Designing a minibinder against ribosomal protein bL25

A phenylalanine sat in a loop of the target, between a proline and a lysine, offering an aromatic ring in a site otherwise rich in positively charged side chains. The target was bL25 from Haemophilus influenzae, a protein of the large ribosomal subunit, and the binder was a helical minibinder of 74 residues. All structures and outcomes described here were computed, by predicting each complex and assessing its interface, and none was measured.

Target sequence: MAFKFNAEVRTAQGKGASRRLRHNGQIPAIVYGGSEEPVSIILNHDELNNAQAHESFYSEVITLVIGGKEVAVKVQAMQRHPFKPKLVHIDFKRA

Starting binder sequence: SLEAEKRQIIQGMRALILQMAREKGDAVSAGDVRRLFRAVDRANYSEVMAYLNAGQKDTLDYLIDEMEEVKALQ

Modelled complex:
Amino acid sequence: MAFKFNAEVRTAQGKGASRRLRHNGQIPAIVYGGSEEPVSIILNHDELNNAQAHESFYSEVITLVIGGKEVAVKVQAMQRHPFKPKLVHIDFKRA
Amino acid sequence: SLEAEKRQIIQGMRALILQMAREKGDAVSAGDVRRLFRAVDRANYSEVMAYLNAGQKDTLDYLIDEMEEVKALQ
């Protein structure tokens, strides 16, 4: 399965911004590795939650569209809510 | 109920402390775990944060937000 997600660059940080993301059905993530600086991004929660149910999500290269640019990544870490079926944060490493 | 939801959130925080303790091994004693459980009961979250890695901090922040939302409904 080919995984591709639209992402926004995240400019607001901190507790209030994180709460607003969660209430808007969004999830924060970070993209790091390679020669470029880390980038904080915002993704759609339900879209990622549905995709991560596929085992291939964790083994395949994922395409993130950030500012109109395609970035190839792999999942490096996933933070999950301890008792709800919700994602908290995703680490992506540039492939 | 709101009281049941609060208990569920506290259990989530305790599970996170246990996960942290398993990862740190002998560096975190059973006594440390009991002290951190009491810190959660008293909403002293900064004491717990001092033990957590970045991902665990994100999860605790999420749980704190949920606790605040539940309290706001009372």

In the starting model, Q8 and I9 on the binder's helix 1 lay against that phenylalanine, F83. On helix 4, binder Y62 rested against target R22, H81 and V88, and binder L63 against target H81 and P82. The binder's acidic D65, E66, E68 and E69 faced lysines, arginines and histidines of the target. Each mutant was made from and compared with the baseline, meaning the best design up to that point.

Q8R replaced the helix 1 glutamine that lay against target F83. Predicted affinity increased greatly, and the mutant became the baseline. The arginine still met F83, but contacts shifted along helix 4: binder D58 and T59 gained hydrogen bonds to target S18 and Q79, respectively, and binder D61 reached target K15, while binder E68 lost its salt bridges to target K15 and R19. The benefit may have come partly from this altered seating of the binder.

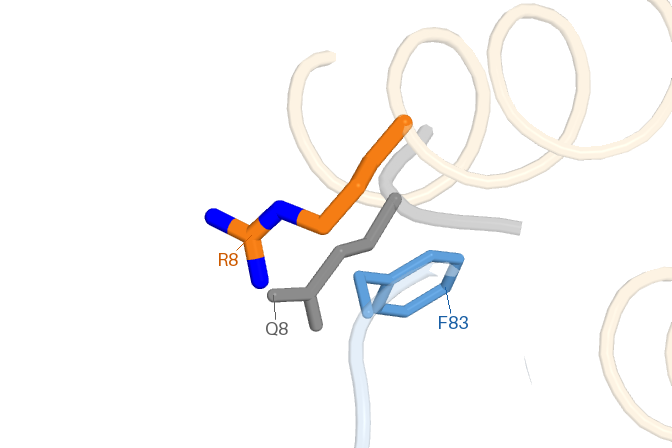
Q8R beside target F83, with the old side chain in gray, the new one in orange and the target's residues in blue. These views use one predicted model apiece and draw its polar contacts as dashes; a bond that most other predictions lack is treated as absent in the text.

D61S shortened the helix 4 aspartate that leaned on target K15. Predicted binding was reduced, so the aspartate stayed. Serine only grazed target K15 and R22, and although binder D65 gained packing against target R19, the smaller residue probably covered too little of the surface.

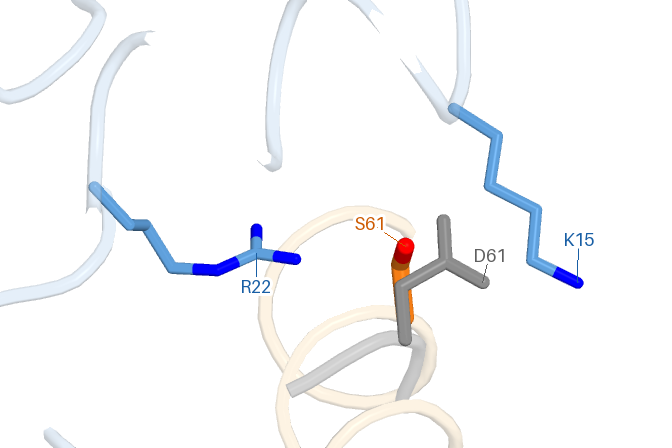
D61S with target K15 and R22.

In helix 1, E5D altered a glutamate that made only faint contact with target F83 and K84. The mutation was computed to be strongly unfavorable and was dropped. Aspartate had no lasting contact with the target. A shorter acid may have been too far from K84 to attract it well, but such marginal contacts do not explain the size of the loss.

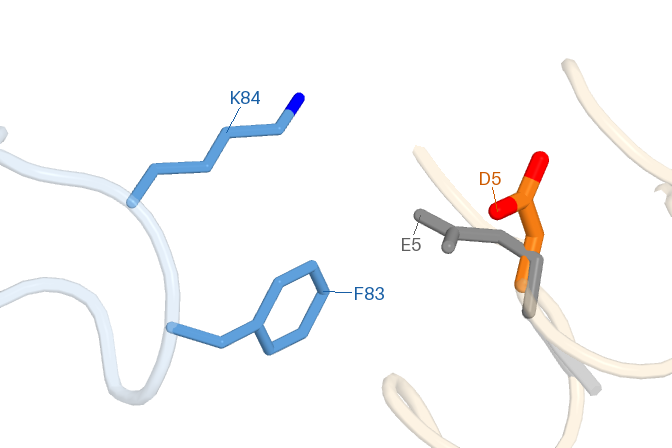
E5D with target F83 and K84.

E66T changed a helix 4 glutamate that lay against target H81, hydrogen-bonded to it and formed a salt bridge with target K84. The modelled interface deteriorated sharply, and the baseline stood. The mutant could not be placed reliably on the target, so its contacts were unknown. Threonine is short, branched and uncharged, and presumably could not engage the histidine and lysine as a carboxylate did.

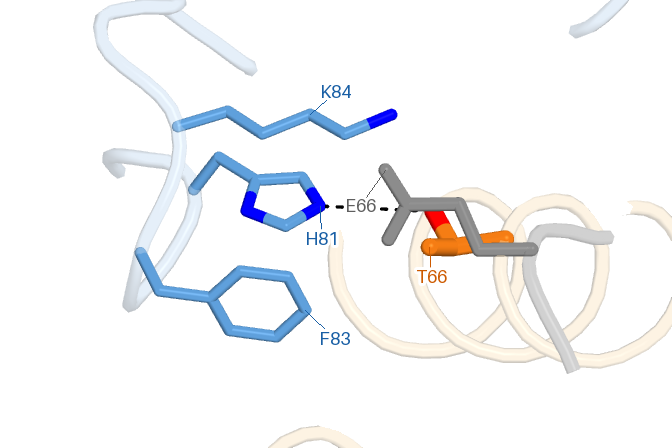
E66T with target H81, F83 and K84.

T59R put arginine in place of the helix 4 threonine that hydrogen-bonded to target Q79. This was predicted to destabilize the complex severely, and it was not kept. The prediction gave no trustworthy arrangement of the two proteins. A long, positive side chain may have been hard to accommodate against the strands of an already basic site.

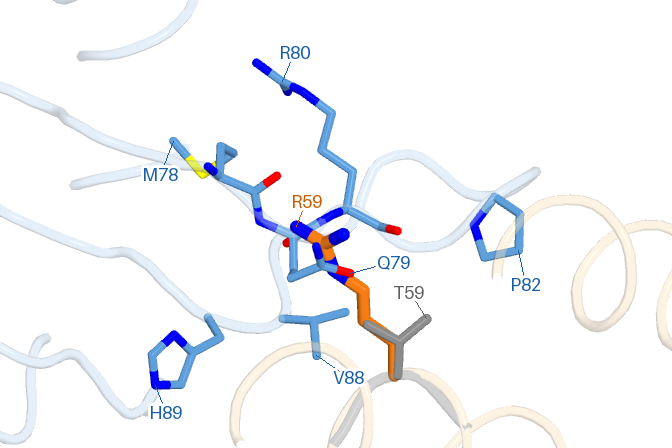
T59R laid onto the baseline's pose, with target M78, Q79, R80, P82, V88 and H89.

D61Y exchanged the binder aspartate beside target K15 for an aromatic residue. The modelled interface improved, and the mutation joined Q8R in the baseline. Tyrosine spread across target G14, K15 and S18. Elsewhere, salt bridges formed between binder D58 and target R10 and between binder E68 and target K15. A flat ring can cover a glycine backbone and the hydrocarbon stem of a lysine, so the opposite results for serine and tyrosine suggested that this position rewarded surface coverage.

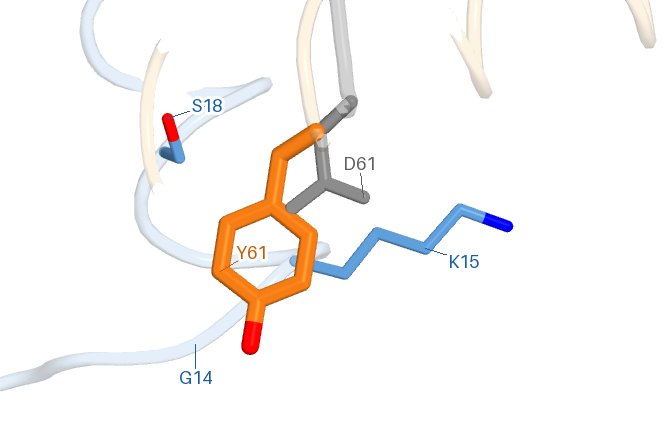
D61Y with target G14, K15 and S18.

D58E lengthened the helix 4 aspartate that paired with target R10, hydrogen-bonded to S18 and touched P28. Predicted affinity increased, making Q8R+D61Y+D58E the baseline. Glutamate kept all those interactions and also reached target H89, although binder Y61 lost its packing against target S18. The extra methylene probably let the acid fill the space better while holding its polar partners.

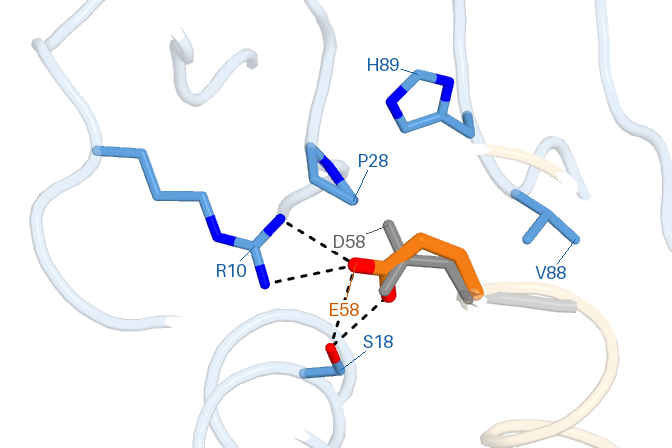
D58E with target R10, S18, P28, V88 and H89.

E66D shortened the binder glutamate that engaged target H81 and K84. Predicted binding was essentially unchanged, and the baseline kept glutamate. Aspartate preserved the hydrogen bond and the salt bridge but gave up the packing against H81, while binder Y62 picked up contact with target K86. Set beside E66T, this suggested that the carboxylate mattered more than the length of the side chain.

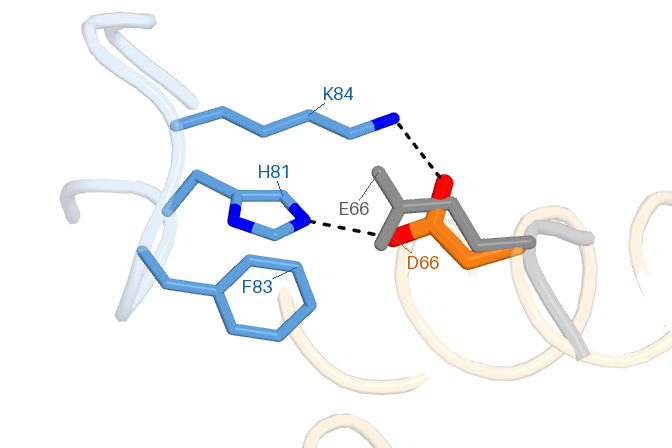
E66D with target H81, F83 and K84.

Farther along helix 4, E68G removed a side chain that formed a salt bridge with target K15. The mutation was computed to be about neutral and was not adopted. Glycine made no persistent contact with the target. The bridge therefore seemed dispensable, perhaps because K15 had other binder residues around it and because ion pairs near solvent often contribute little.

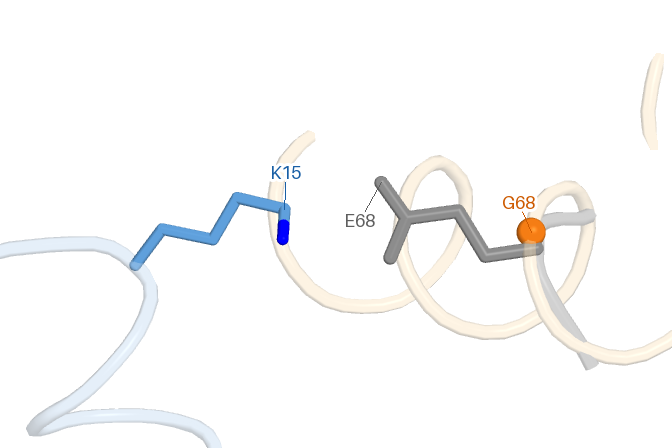
E68G with target K15.

Q56S replaced a helix 4 glutamine that just brushed target Q79. Predicted affinity decreased, and the glutamine was retained. Serine brushed Q79 too, but the hydrogen bond from binder T59 to that residue disappeared, while binder Y61 regained contact with target S18. The effect may have been indirect, through a small shift of the helix, though the contacts did not establish a cause.

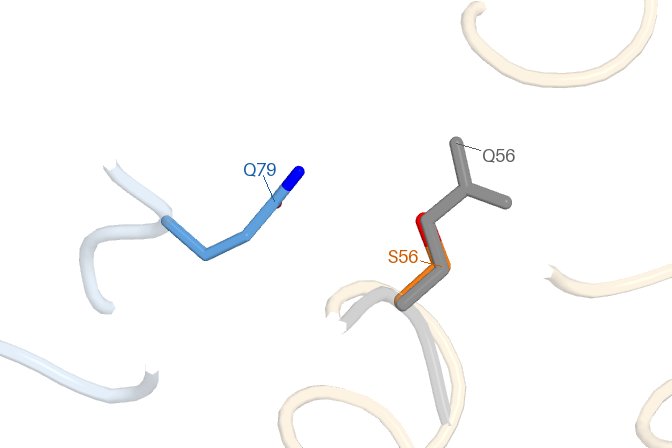
Q56S with target Q79.

T59N offered an amide in place of the binder threonine hydrogen-bonded to target Q79. The modelled interface was about as good as before, leaving the baseline in place. Asparagine kept that bond, added another to the backbone of target R80 and touched target V88. Polar groups must shed water to pair up, a cost that may have cancelled the value of the added contacts.

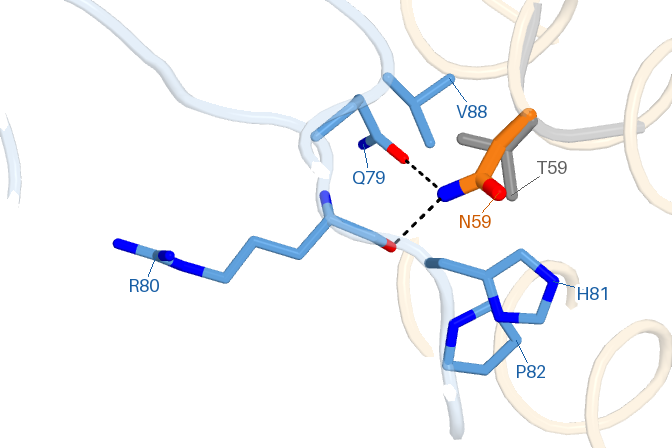
T59N with target Q79, R80, H81, P82 and V88.

T59V swapped the same threonine, the partner of target Q79, for a nonpolar residue of similar shape. Predicted affinity hardly moved, and threonine stayed. Valine nestled against target Q79 and V88 with no hydrogen bond. Either packing made up for the bond or the bond was worth little, which also cautioned against blaming its loss alone for the Q56S result.

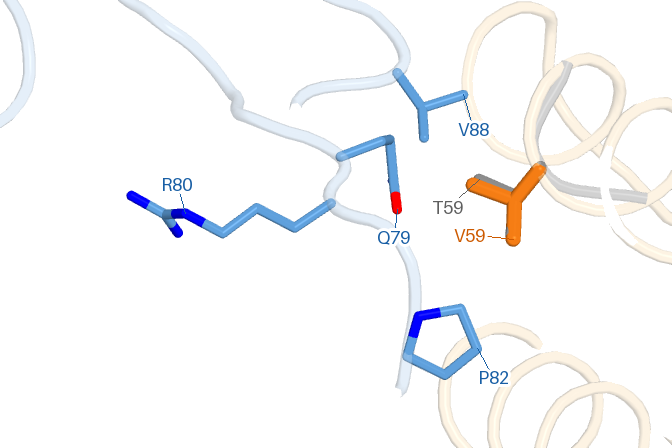
T59V with target Q79, R80, P82 and V88.

T59S trimmed the methyl group from that threonine, leaving a hydroxyl at the position that bonded to target Q79. This was predicted neither to stabilize nor to destabilize the complex appreciably, and the baseline remained. Serine maintained the hydrogen bond. Taken together, the substitutions at position 59 suggested room for a compact residue, polar or not, with arginine probably excluded by its size or charge.

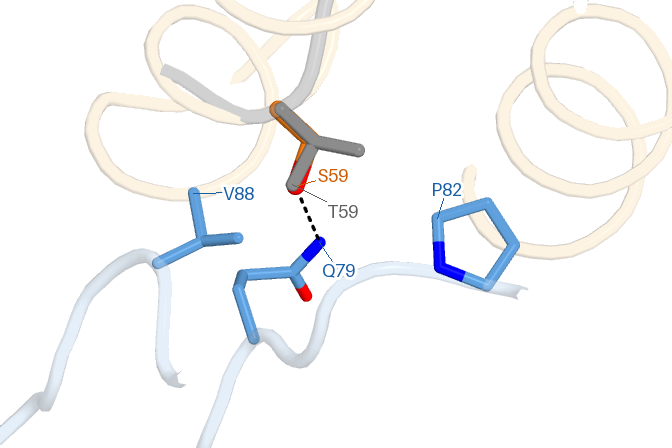
T59S with target Q79, P82 and V88.

G55T added a side chain where a helix 4 glycine had only skimmed target Q79 and H89. Predicted binding was greatly reduced, and the mutation was discarded. Threonine pressed against both residues and hydrogen-bonded to target D91. Elsewhere, binder E5 gained a salt bridge to target K84, while binder D65 lost one to target K15. Despite the new contacts, a branched side chain may have crowded a close approach and nudged the helix out of its preferred position.

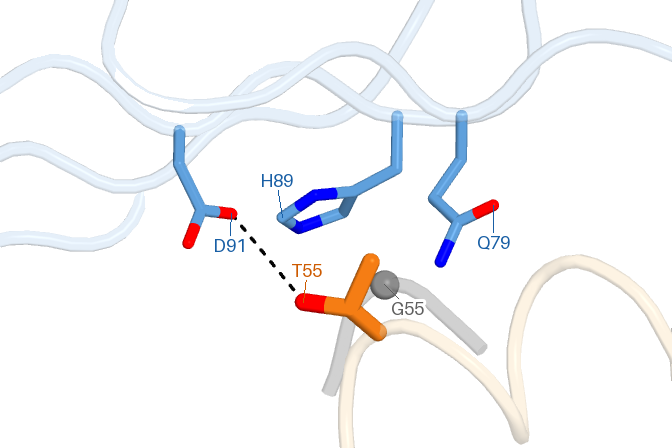
G55T with target Q79, H89 and D91.

On helix 1, G12M replaced a glycine in slight contact with target P82. The change was computed to be highly unfavorable, so glycine was kept. Methionine lay against target P82 and F83, but binder I9 lost its own contact with F83. The added bulk probably held the helix away from the loop and displaced packing that was already there.

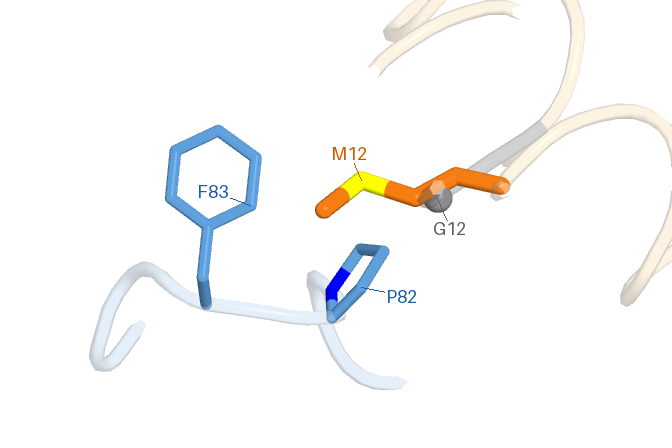
G12M with target P82 and F83.

E58Q neutralized the binder glutamate that formed a salt bridge with target R10 and also contacted S18, P28 and H89. Predicted affinity decreased steeply, and the baseline held. Glutamine retained the hydrogen bond to S18 and the packing against P28 and H89, losing only the salt bridge. Because the two side chains are nearly the same size, this comparison pointed to the negative charge as the important feature.

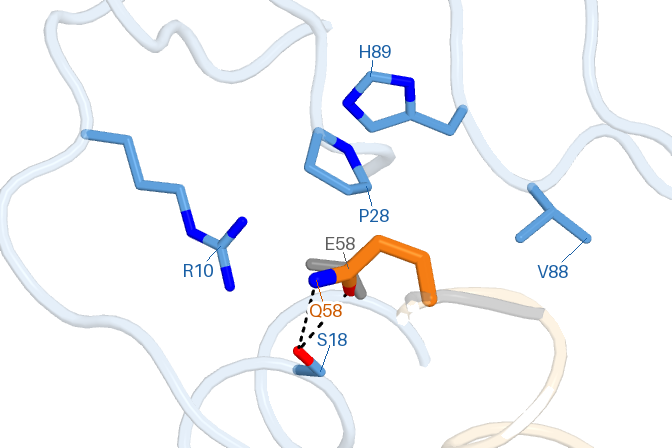
E58Q with target R10, S18, P28, V88 and H89.

I64V took one carbon from a helix 4 isoleucine resting against target K15. Predicted binding was about the same, and the mutation was not carried forward. Valine still reached the lysine, so the smaller hydrophobic group apparently sufficed.

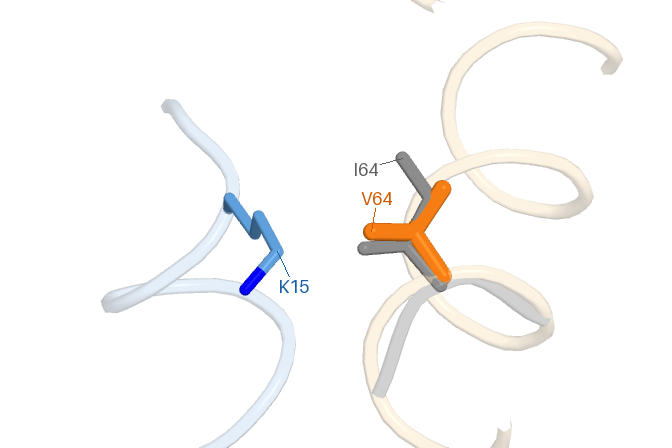
I64V with target K15.

L16H introduced a polar ring in place of a helix 1 leucine at the fringe of target Q79. The modelled interface showed no real change, and leucine remained. Histidine made the same glancing contact, suggesting that the target had little opportunity to distinguish the two.

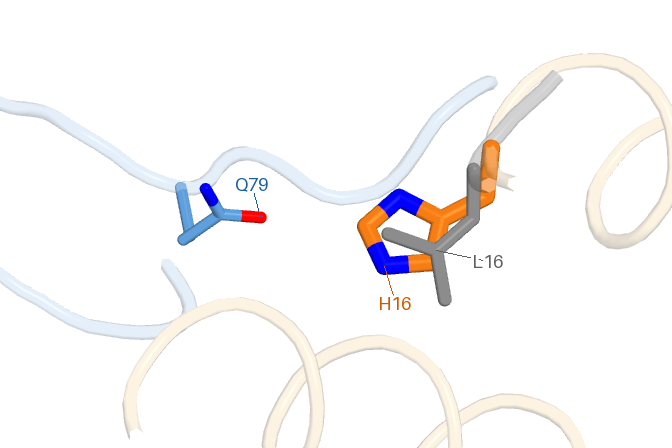
L16H with target Q79.

The best design overall was Q8R+D58E+D61Y. Its predicted binding was greatly improved over the start, and its interface was modelled with confidence.

Final binder sequence: SLEAEKRRIIQGMRALILQMAREKGDAVSAGDVRRLFRAVDRANYSEVMAYLNAGQKETLYYLIDEMEEVKALQ

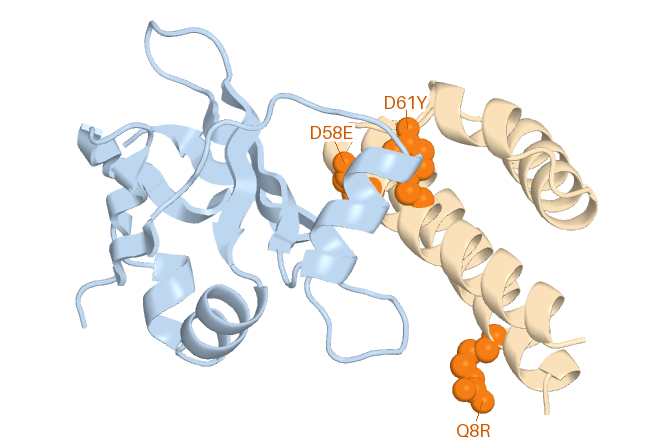
The whole final complex, with the target in pale blue, the binder in pale orange and the side chains that differ from the start as orange spheres.

The predictions favored a binder that presented well-placed acids along helix 4. Position 58 did best with glutamate, which paired with target R10 and reached H89, and position 66 accepted either glutamate or aspartate opposite target H81 and K84. Binder D65 bridged to target K15, R19 and R22, though it was never varied, whereas the acid at 68 could be spared. Alongside these charges, the models favored tyrosine at 61, over target G14 and K15, and arginine at 8, against target F83. Binder I9, Y62 and L63 supplied further packing, and binder Q19 a hydrogen bond to target Q79, all untested by mutation. Position 59 tolerated several compact side chains, and position 64 either isoleucine or valine.

The predictions argued against removing the charge at 58 or 66, placing arginine at 59, or shortening the side chains at 5, 56 and 61. They also favored leaving glycine at 12 and 55, where the larger residues tried made new contacts yet greatly lowered predicted affinity.